# Reading a nanobody interface, swap by swap

The target is a periplasmic heavy metal sensor from an unclassified Nitrospirota bacterium, and the sequence here may be one domain of it.

Target sequence: MKRWAISMLVLGTLGTPGPTSAEKPCDDYPESKRKRCETVWKRINADAASEMAQFGRTQLKRRQEGTISQEQHLRENMAFIKHSAEKRLELLSEQMGKK

The site is mostly helical, mixing hydrophobic and polar side chains, and it also takes in a loop bearing charged residues. The binder is a nanobody, with three binding loops (CDR1 to CDR3) on a supporting framework.

Starting binder: QVQLQESGGGLVQPGGSLRLSCAASGFTYLNTVDSWVRQAPGEGREWVSAIIVWGGTTYYADSVKGRFTIARDNVKNTLYLLMDSLKSDDTAVYYCARLVFGTRRGTGLVIWGQGTQVTVSS

Folding the sequences together gives this model.
């Protein structure tokens, strides 16, 4: 229990107060490429949505059946979100590098 | 830019109810875990509740389970915490927090609101 709560609290030590653009990967591109980046990023996320929804349904069933604890459920979901986001960022970089 | 702003705190008697709101100004649905965290005077931050963007999956600390409800309205881009059966031990500043994964920096980013005071006192 305390270890699970500590894992959630570790999130606060890395946060910056106030507004940030860190969740918008297209802010790192020149203004001339930003609209194209946003279009590509939106499509990449839309393409991933069904996989993420399927994962979510599977995990919720395991949680409801008691096969995994609340802590394990959260940890696995966070790991999946992280992995999926990393793959999508890699795809964005590849597609923005093409003509 | 993403900014979070809490509202709905106040003074309430034991056994009372409050609804906290957290309005977000920027949003990505697939990369976030939204949560409520509280801090009582002279104490560290205590995690209260979390919700994952997909599937409506929710999580609660044992101290609030059955009394508090986290909810999210994606149309209004707003996170809620419904608090029932409030006790004096619930007195704290309540923050909403958004954990965003998959940023260009490669690590999770936490965005914090400014906090709203909840005081439960007779």
């Amino acid at each position: 229990m305390k270890r699970w709560a500590i894992s959630m609290l570790v999130l606060g030590t890395l946060g910056t107060p106030g507004p940030t653009s860190a969740e918008k990967p297209c802010d790192d591109y020149p203004e001339s490429k930003r609209k194209r980046c946003e279009t590509v990023w939106k499509r990449i996320n839309a393409d991933a949505a069904s996989e993420m929804a399927q994962f979510g349904r599977t995990q919720l069933k395991r949680r409801q059946e008691g096969t995994i604890s609340q802590e394990q459920h959260l940890r696995e979901n966070m790991a999946f979100i992280k992995h999926s986001a990393e793959k999508r960022l890699e795809l964005l970089s590849e597609q923005m590098g093409k003509k | 830019q993403v900014q979070l702003q809490e509202s709905g705190g106040g003074l309430v008697q034991p056994g009372g109810s409050l609804r906290l709101s957290c309005a977000a100004s920027g949003f990505t649905y697939l990369n976030t875990v939204d949560s409520w965290v509280r801090q009582a005077p002279g104490e560290g931050r205590e995690w209260v509740s979390a919700i994952i963007v997909w599937g409506g999956t929710t999580y609660y600390a044992d101290s609030v389970k059955g009394r508090f409800t986290i909810a999210r309205d994606n149309v209004k881009n707003t996170l809620y915490l419904l608090m029932d059966s409030l006790k004096s031990d619930d007195t704290a500043v309540y923050y909403c927090a958004r954990l965003v994964f998959g940023t260009r920096r490669g690590t999770g980013l936490v965005i914090w609101g400014q906090g709203t005071q909840v005081t439960v006192s007779s």

None of these binders has been made or assayed, so every structure and binding effect is a prediction. Numbering runs sequentially along each chain and follows no antibody scheme.

At the start, the binder's CDR1 reaches target M52 and R88, CDR2 lies against helical residues between M52 and I81, and CDR3 touches target residues including A22, D28 and K82. Each mutant is built on the running best, initially the starting binder, and compared with it. Its swaps carry forward only if it becomes the new running best.

## N31H and Y59L

What happens with histidine at position 31 in CDR1 and leucine at 59 in CDR2?

Result: The mutant is predicted to bind more weakly. Beforehand, binder N31 hydrogen-bonds to target R88, while binder Y59 rests against Q70, H73 and L74 and hydrogen-bonds to H73 and N77. A leucine side chain cannot make those bonds, which may contribute, but the mutant has no reliable placement and neither swap is isolated.

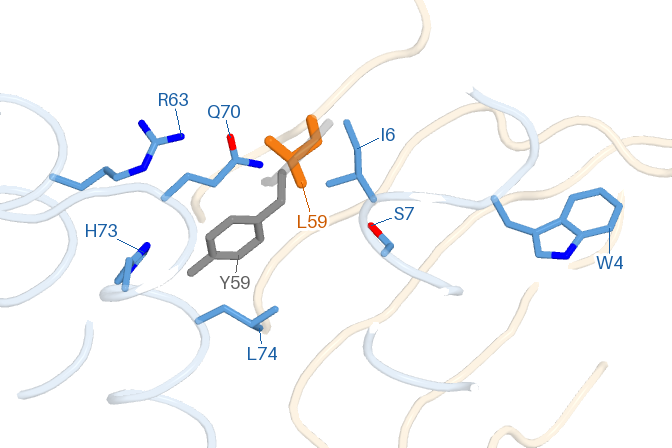
Y59L near target Q70, H73 and L74, with the old side chain gray, the new one orange and target residues blue. The close-ups each come from a single predicted structure, whose polar contacts are dashed; the text follows the consensus of the predictions, so the two can differ.

## A50I and R104H

Suppose CDR2 takes a larger isoleucine at 50 while CDR3 trades arginine for histidine at 104. What follows?

Result: Predicted affinity stays about the same, and neither swap is kept. Binder I50 gains a contact with target L74, but H104, probably neutral, loses arginine's salt bridge to target D28. The binder also shifts, taking its W54 off target F80 and I81. Gains and losses may cancel.

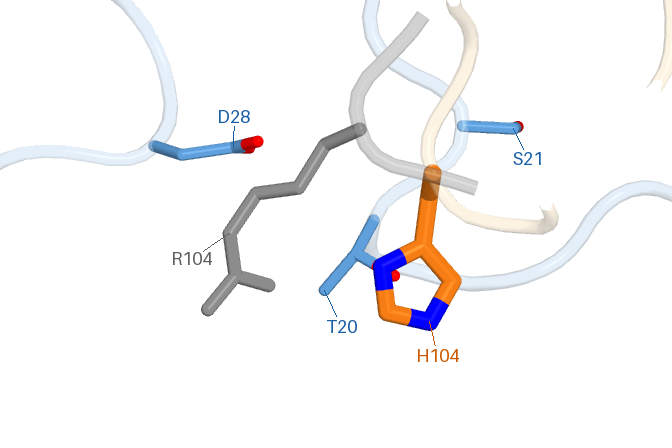
R104H with target T20, S21 and D28.

## Y59I and G102R

How does the binder fare with isoleucine at 59 and arginine replacing glycine 102 in CDR3?

Result: It is less likely to bind, by the model. Binder G102 only grazes target A85 and L89, and the model cannot settle where the mutant sits. Isoleucine lacks tyrosine's ring and hydroxyl, while arginine adds bulk and charge at a flexible position. Either could be responsible.

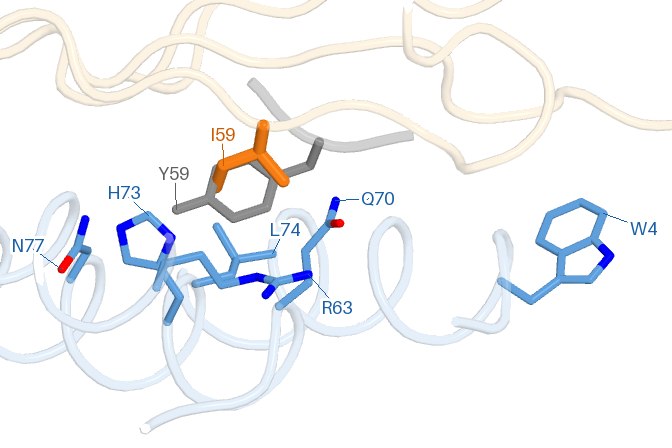
Y59I with target Q70, H73, L74 and N77.

## T57S

Serine is threonine minus a methyl group. What does that difference do at 57 in CDR2?

Result: The swap is expected to enhance affinity, and this mutant becomes the running best. Binder T57 leans against target H73, whereas S57 hydrogen-bonds to it. Both residues have a hydroxyl, so removing the methyl plausibly lets that group turn toward the histidine.

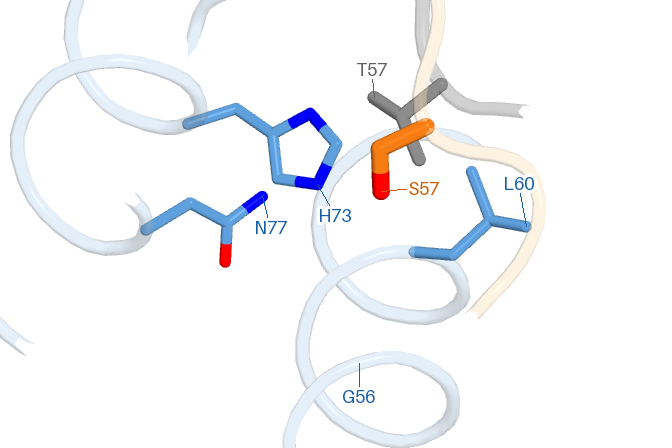
T57S with target G56, L60, H73 and N77.

## W54F and T103G

What comes of a smaller aromatic ring at 54 in CDR2, together with glycine at 103 in CDR3?

Result: The modelled interface holds about level, so the running best stands. Binder W54 touches target M52 and I81, while F54 keeps only M52. Binder G103 gives up threonine's contact with target E23 and just brushes L89. The pose moves, and new contacts, including a hydrogen bond from binder T28 to the target's E23 backbone, may compensate.

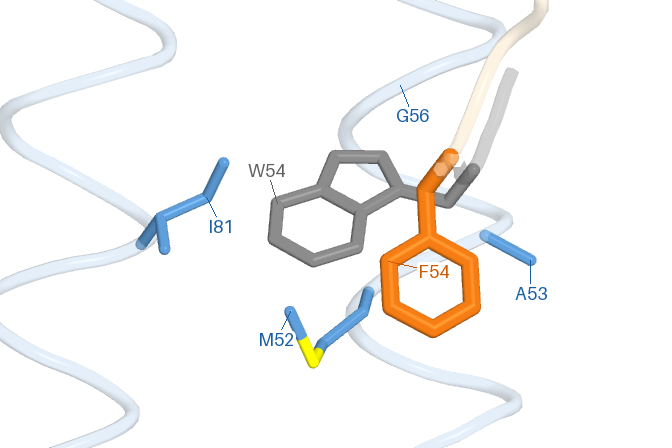
W54F with target M52, A53, G56 and I81.

## N31D and F101T

Now put aspartate at 31 and threonine at 101 in CDR3. Which way does the prediction go?

Result: The pair is expected to reduce affinity. In the running best, binder N31 bonds to target R88, and binder F101 lies against I81 and K82. Aspartate could suit an arginine partner, so losing the large hydrophobic ring is the likelier cause, though there is no dependable mutant structure to confirm it.

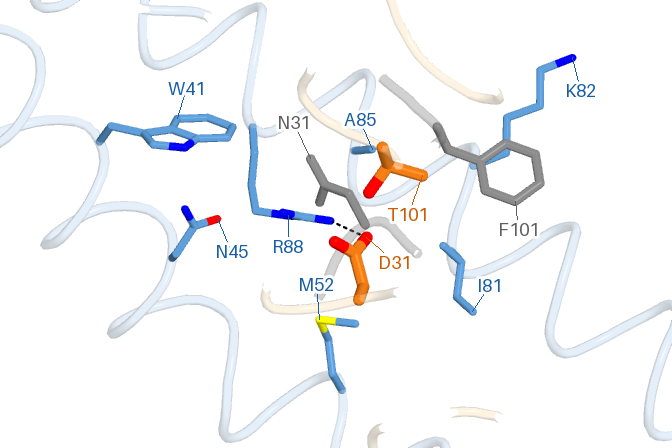
F101T and N31D with target I81, K82, A85 and R88.

## S57T and L109Y

What if threonine returns at 57 and tyrosine replaces leucine 109 in CDR3?

Result: The modelled interface deteriorates sharply. Before the swaps, binder S57 hydrogen-bonds to target H73 and binder L109 touches E23; afterward, the placement is uncertain. Undoing the favorable serine swap probably costs something, and the bulkier tyrosine may add to the loss.

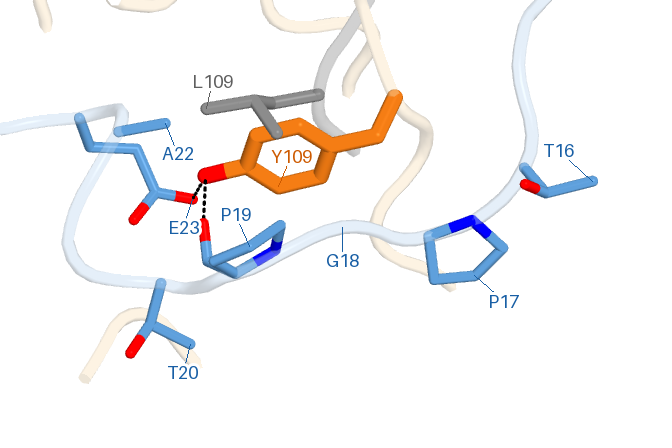
L109Y with target T20, A22 and E23.

## L109R and V110L

Two CDR3 neighbors change, 109 to arginine and 110 to leucine. What would you expect?

Result: Weaker binding is predicted. Binder L109 and V110 contact target E23 and L14, respectively. Arginine could in principle pair with that glutamate, but the model finds no trustworthy arrangement for the mutant. A nearby opposite charge does not guarantee a salt bridge.

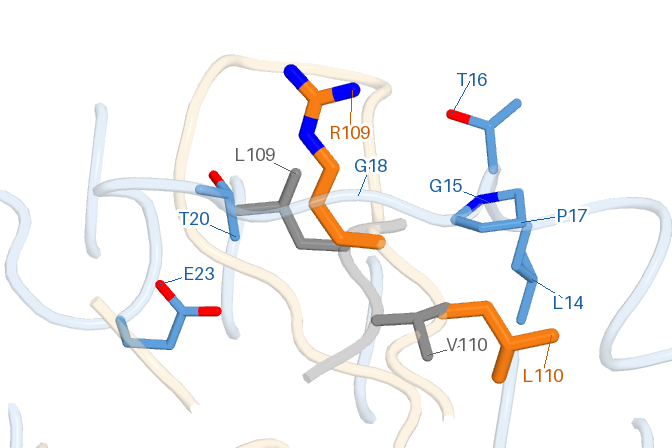
L109R and V110L with target L14, G15 and E23.

## N31D and W54Y

How does aspartate at 31 behave when its companion is tyrosine at 54?

Result: Expected affinity is essentially unchanged, and the swaps are set aside. Binder D31 turns the hydrogen bond with target R88 into a salt bridge and touches I81. Binder Y54 keeps target M52 but exchanges I81 for A49. Since aspartate is tolerated here, F101T looks more suspect in the earlier pair.

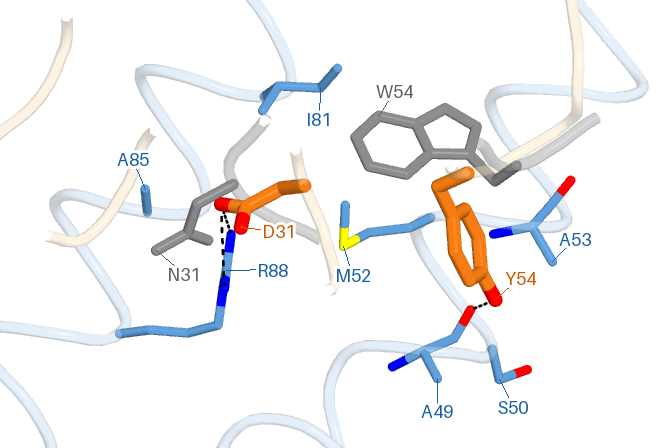
W54Y and N31D with target A49, M52, I81 and R88.

## Y59S and F101D

What is the effect of serine at 59 and aspartate at 101?

Result: By the model, this mutant is far less likely to bind. Binder Y59 normally engages target Q70, H73, L74 and N77, and binder F101 covers I81 and K82. No convincing pose emerges without them. Aspartate might attract the lysine, but small polar residues probably cannot replace the surface of two rings.

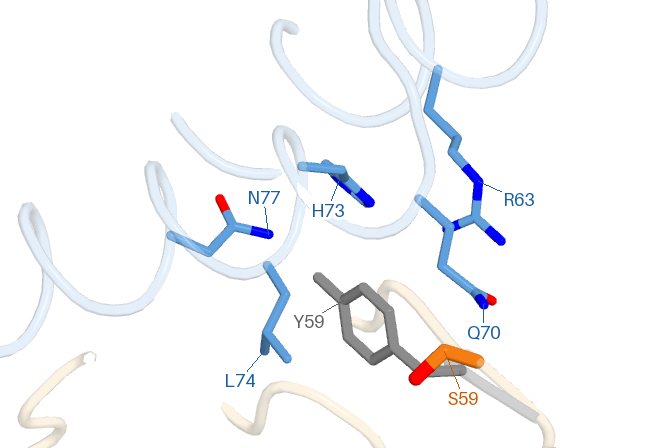
Y59S, laid onto the earlier design's pose, with target Q70, H73, L74 and N77.

## S57L and T58I

Consider leucine at 57 and isoleucine at 58, side by side in CDR2. How does the interface respond?

Result: A large drop in affinity is predicted. Binder S57 hydrogen-bonds to target H73, and binder T58 uses its backbone to bond to R63. Leucine has no hydroxyl to offer, whereas isoleucine retains a backbone, so S57L is the more obvious suspect. The mutant's own contacts cannot be assigned reliably.

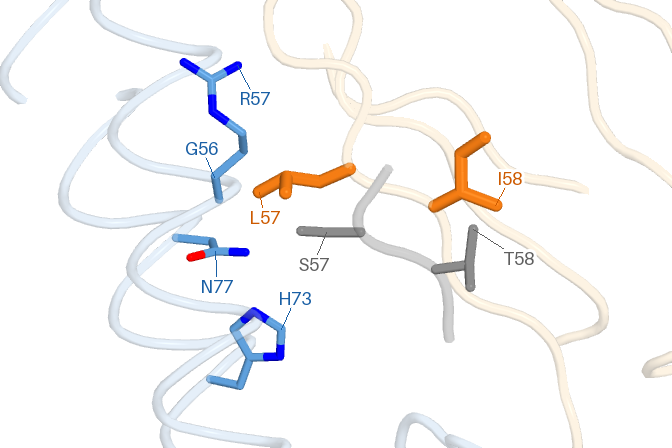
S57L and T58I with target G56, R57, H73 and N77.

## F101Q and T103Y

In CDR3, glutamine replaces the ring at 101 and tyrosine brings one to 103. What is the net effect?

Result: The mutant is predicted to bind much more weakly. Binder F101 meets target I81 and K82, and binder T103 meets E23, but their replacements cannot be placed with confidence. Each polar substitute for F101 has now accompanied a loss, suggesting a need for hydrophobic bulk, although each comes with a second swap.

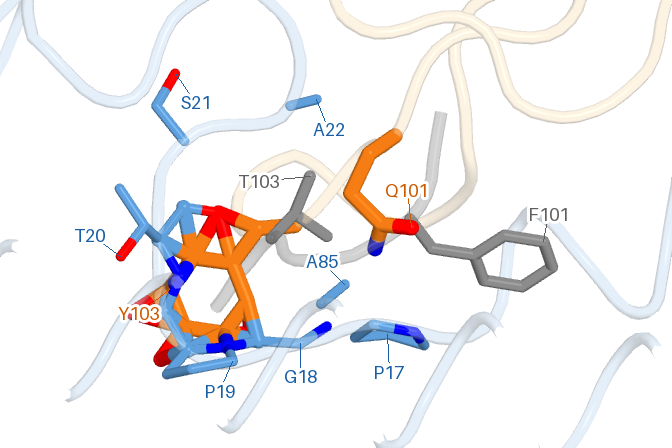
T103Y and F101Q with target T20, S21, A22 and A85.

## W54F and G55D

What happens when phenylalanine at 54 is joined by aspartate at 55, next door in CDR2?

Result: The modelled interface improves, and both swaps join T57S in the running best. Where binder W54 touches target M52 and I81, F54 also reaches F55, G56, N77 and F80. Binder G55 only skims the target, whereas D55 hydrogen-bonds to N77. Elsewhere, binder V37 gains contact with target L11, while the hydrogen bonds from binder N31 to R88 and Y59 to H73 disappear.

W54F gives no gain alongside T103G, so D55 may help seat the smaller ring among the hydrophobic residues. The credit still belongs to the pair.

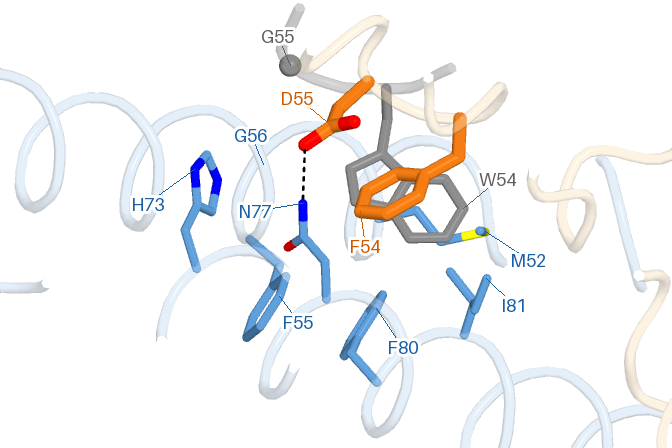
W54F and G55D with target M52, F55, N77, F80 and I81.

## G102L

What does leucine do in place of CDR3's glycine 102?

Result: It is expected to reduce affinity. Binder G102 lies at the fringe of target A85 and L89, while L102 contacts A22. The binder shifts, and its V37, L99 and L109 lose target L11, T13 and E23, respectively. Glycine's small size or flexibility may be what permits those other contacts.

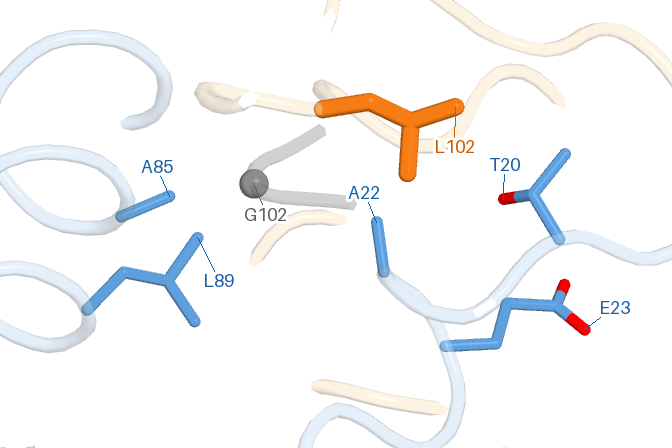
G102L with target A22, E23, A85 and L89.

## Y59I

And what does isoleucine at 59 do on its own?

Result: Predicted affinity falls steeply. In the running best, binder Y59 nestles against target R63, Q70, H73 and L74 and hydrogen-bonds to N77; with isoleucine, no clear binding mode remains. This single swap isolates the position. Hydrophobicity alone appears insufficient, though we cannot separate the ring's contribution from the hydroxyl's.

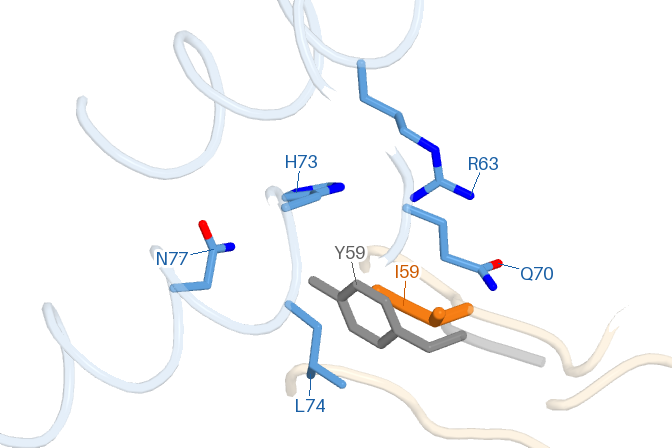
Y59I with target R63, Q70, H73, L74 and N77.

## I52L and T103L

Leucine goes in at both 52 in CDR2 and 103 in CDR3. Where does that leave the binder?

Result: It is predicted to bind more tightly and becomes the running best. Binder L52 keeps target N77 and trades L74 for I81. Binder L103 settles against target E23, which threonine scarcely reaches in the preceding design. Leucine's shape and reach may fit these spots better, offsetting lost contacts such as binder Y59 with target R63. Neither swap is tested alone.

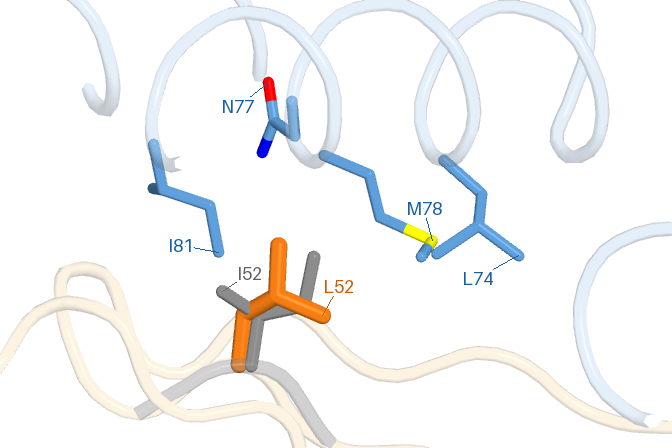
I52L with target L74, N77, M78 and I81.

## L30I and V110L

What about isoleucine at 30 in CDR1, with leucine at 110?

Result: The model rates binding about equally likely, so neither swap is carried forward. Binder I30 preserves the contact with target M52, and position 110 moves from target L14 to G15. Binder W47 gains target S7, while a few contacts vanish, including binder L52 with I81. The contacts alone do not explain why this balances out.

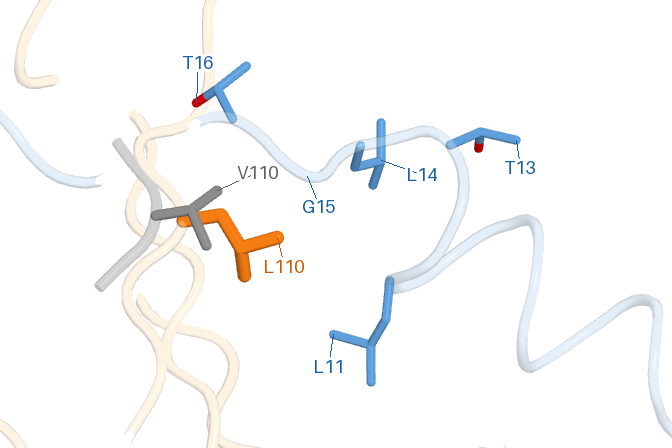
V110L with target T13, L14 and G15.

## What this target wants from a binder

The overall best carries I52L, W54F, G55D, T57S and T103L. By the model, it is far more likely to bind than the starting design, and its interface is confidently predicted.

Final binder: QVQLQESGGGLVQPGGSLRLSCAASGFTYLNTVDSWVRQAPGEGREWVSAILVFDGSTYYADSVKGRFTIARDNVKNTLYLLMDSLKSDDTAVYYCARLVFGLRRGTGLVIWGQGTQVTVSS

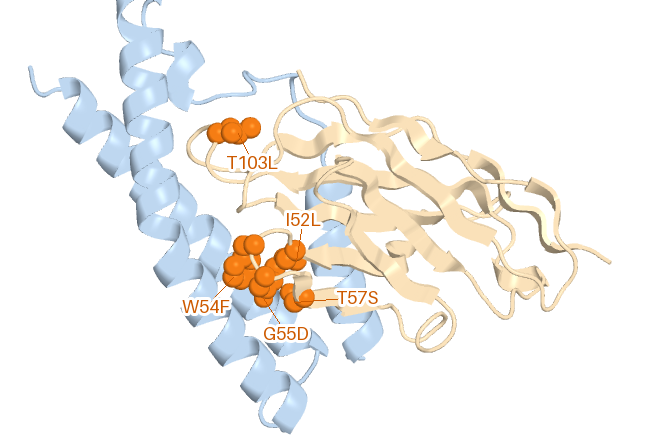
The whole final complex, with the target pale blue, the binder pale orange and side chains that differ from the start as orange spheres.

The predictions favor an interface built around three binder aromatics. Tyrosine at 59 lies against target Q70, H73 and L74 and, in the final design, hydrogen-bonds to H73 and N77. Phenylalanine at 101 covers target M78, I81 and K82, although its evidence comes from paired swaps. Position 54 accepts all three rings tried and fares best as phenylalanine beside D55, with the ring against target M52, F55, F80 and I81 and the aspartate bonded to N77.

Around these, the model prefers a small, polar serine at 57, glycine at 102, and the pair of leucines at 52 and 103. The binder's framework residues V37, W47 and W112 also meet the target's hydrophobic stretch from I6 to L14, but no swap tests them.

The predictions argue against small or aliphatic replacements for Y59, polar replacements for F101, and added bulk at 57 or 102. They also caution against judging a swap by one new contact, since even a fresh salt bridge can accompany no overall gain.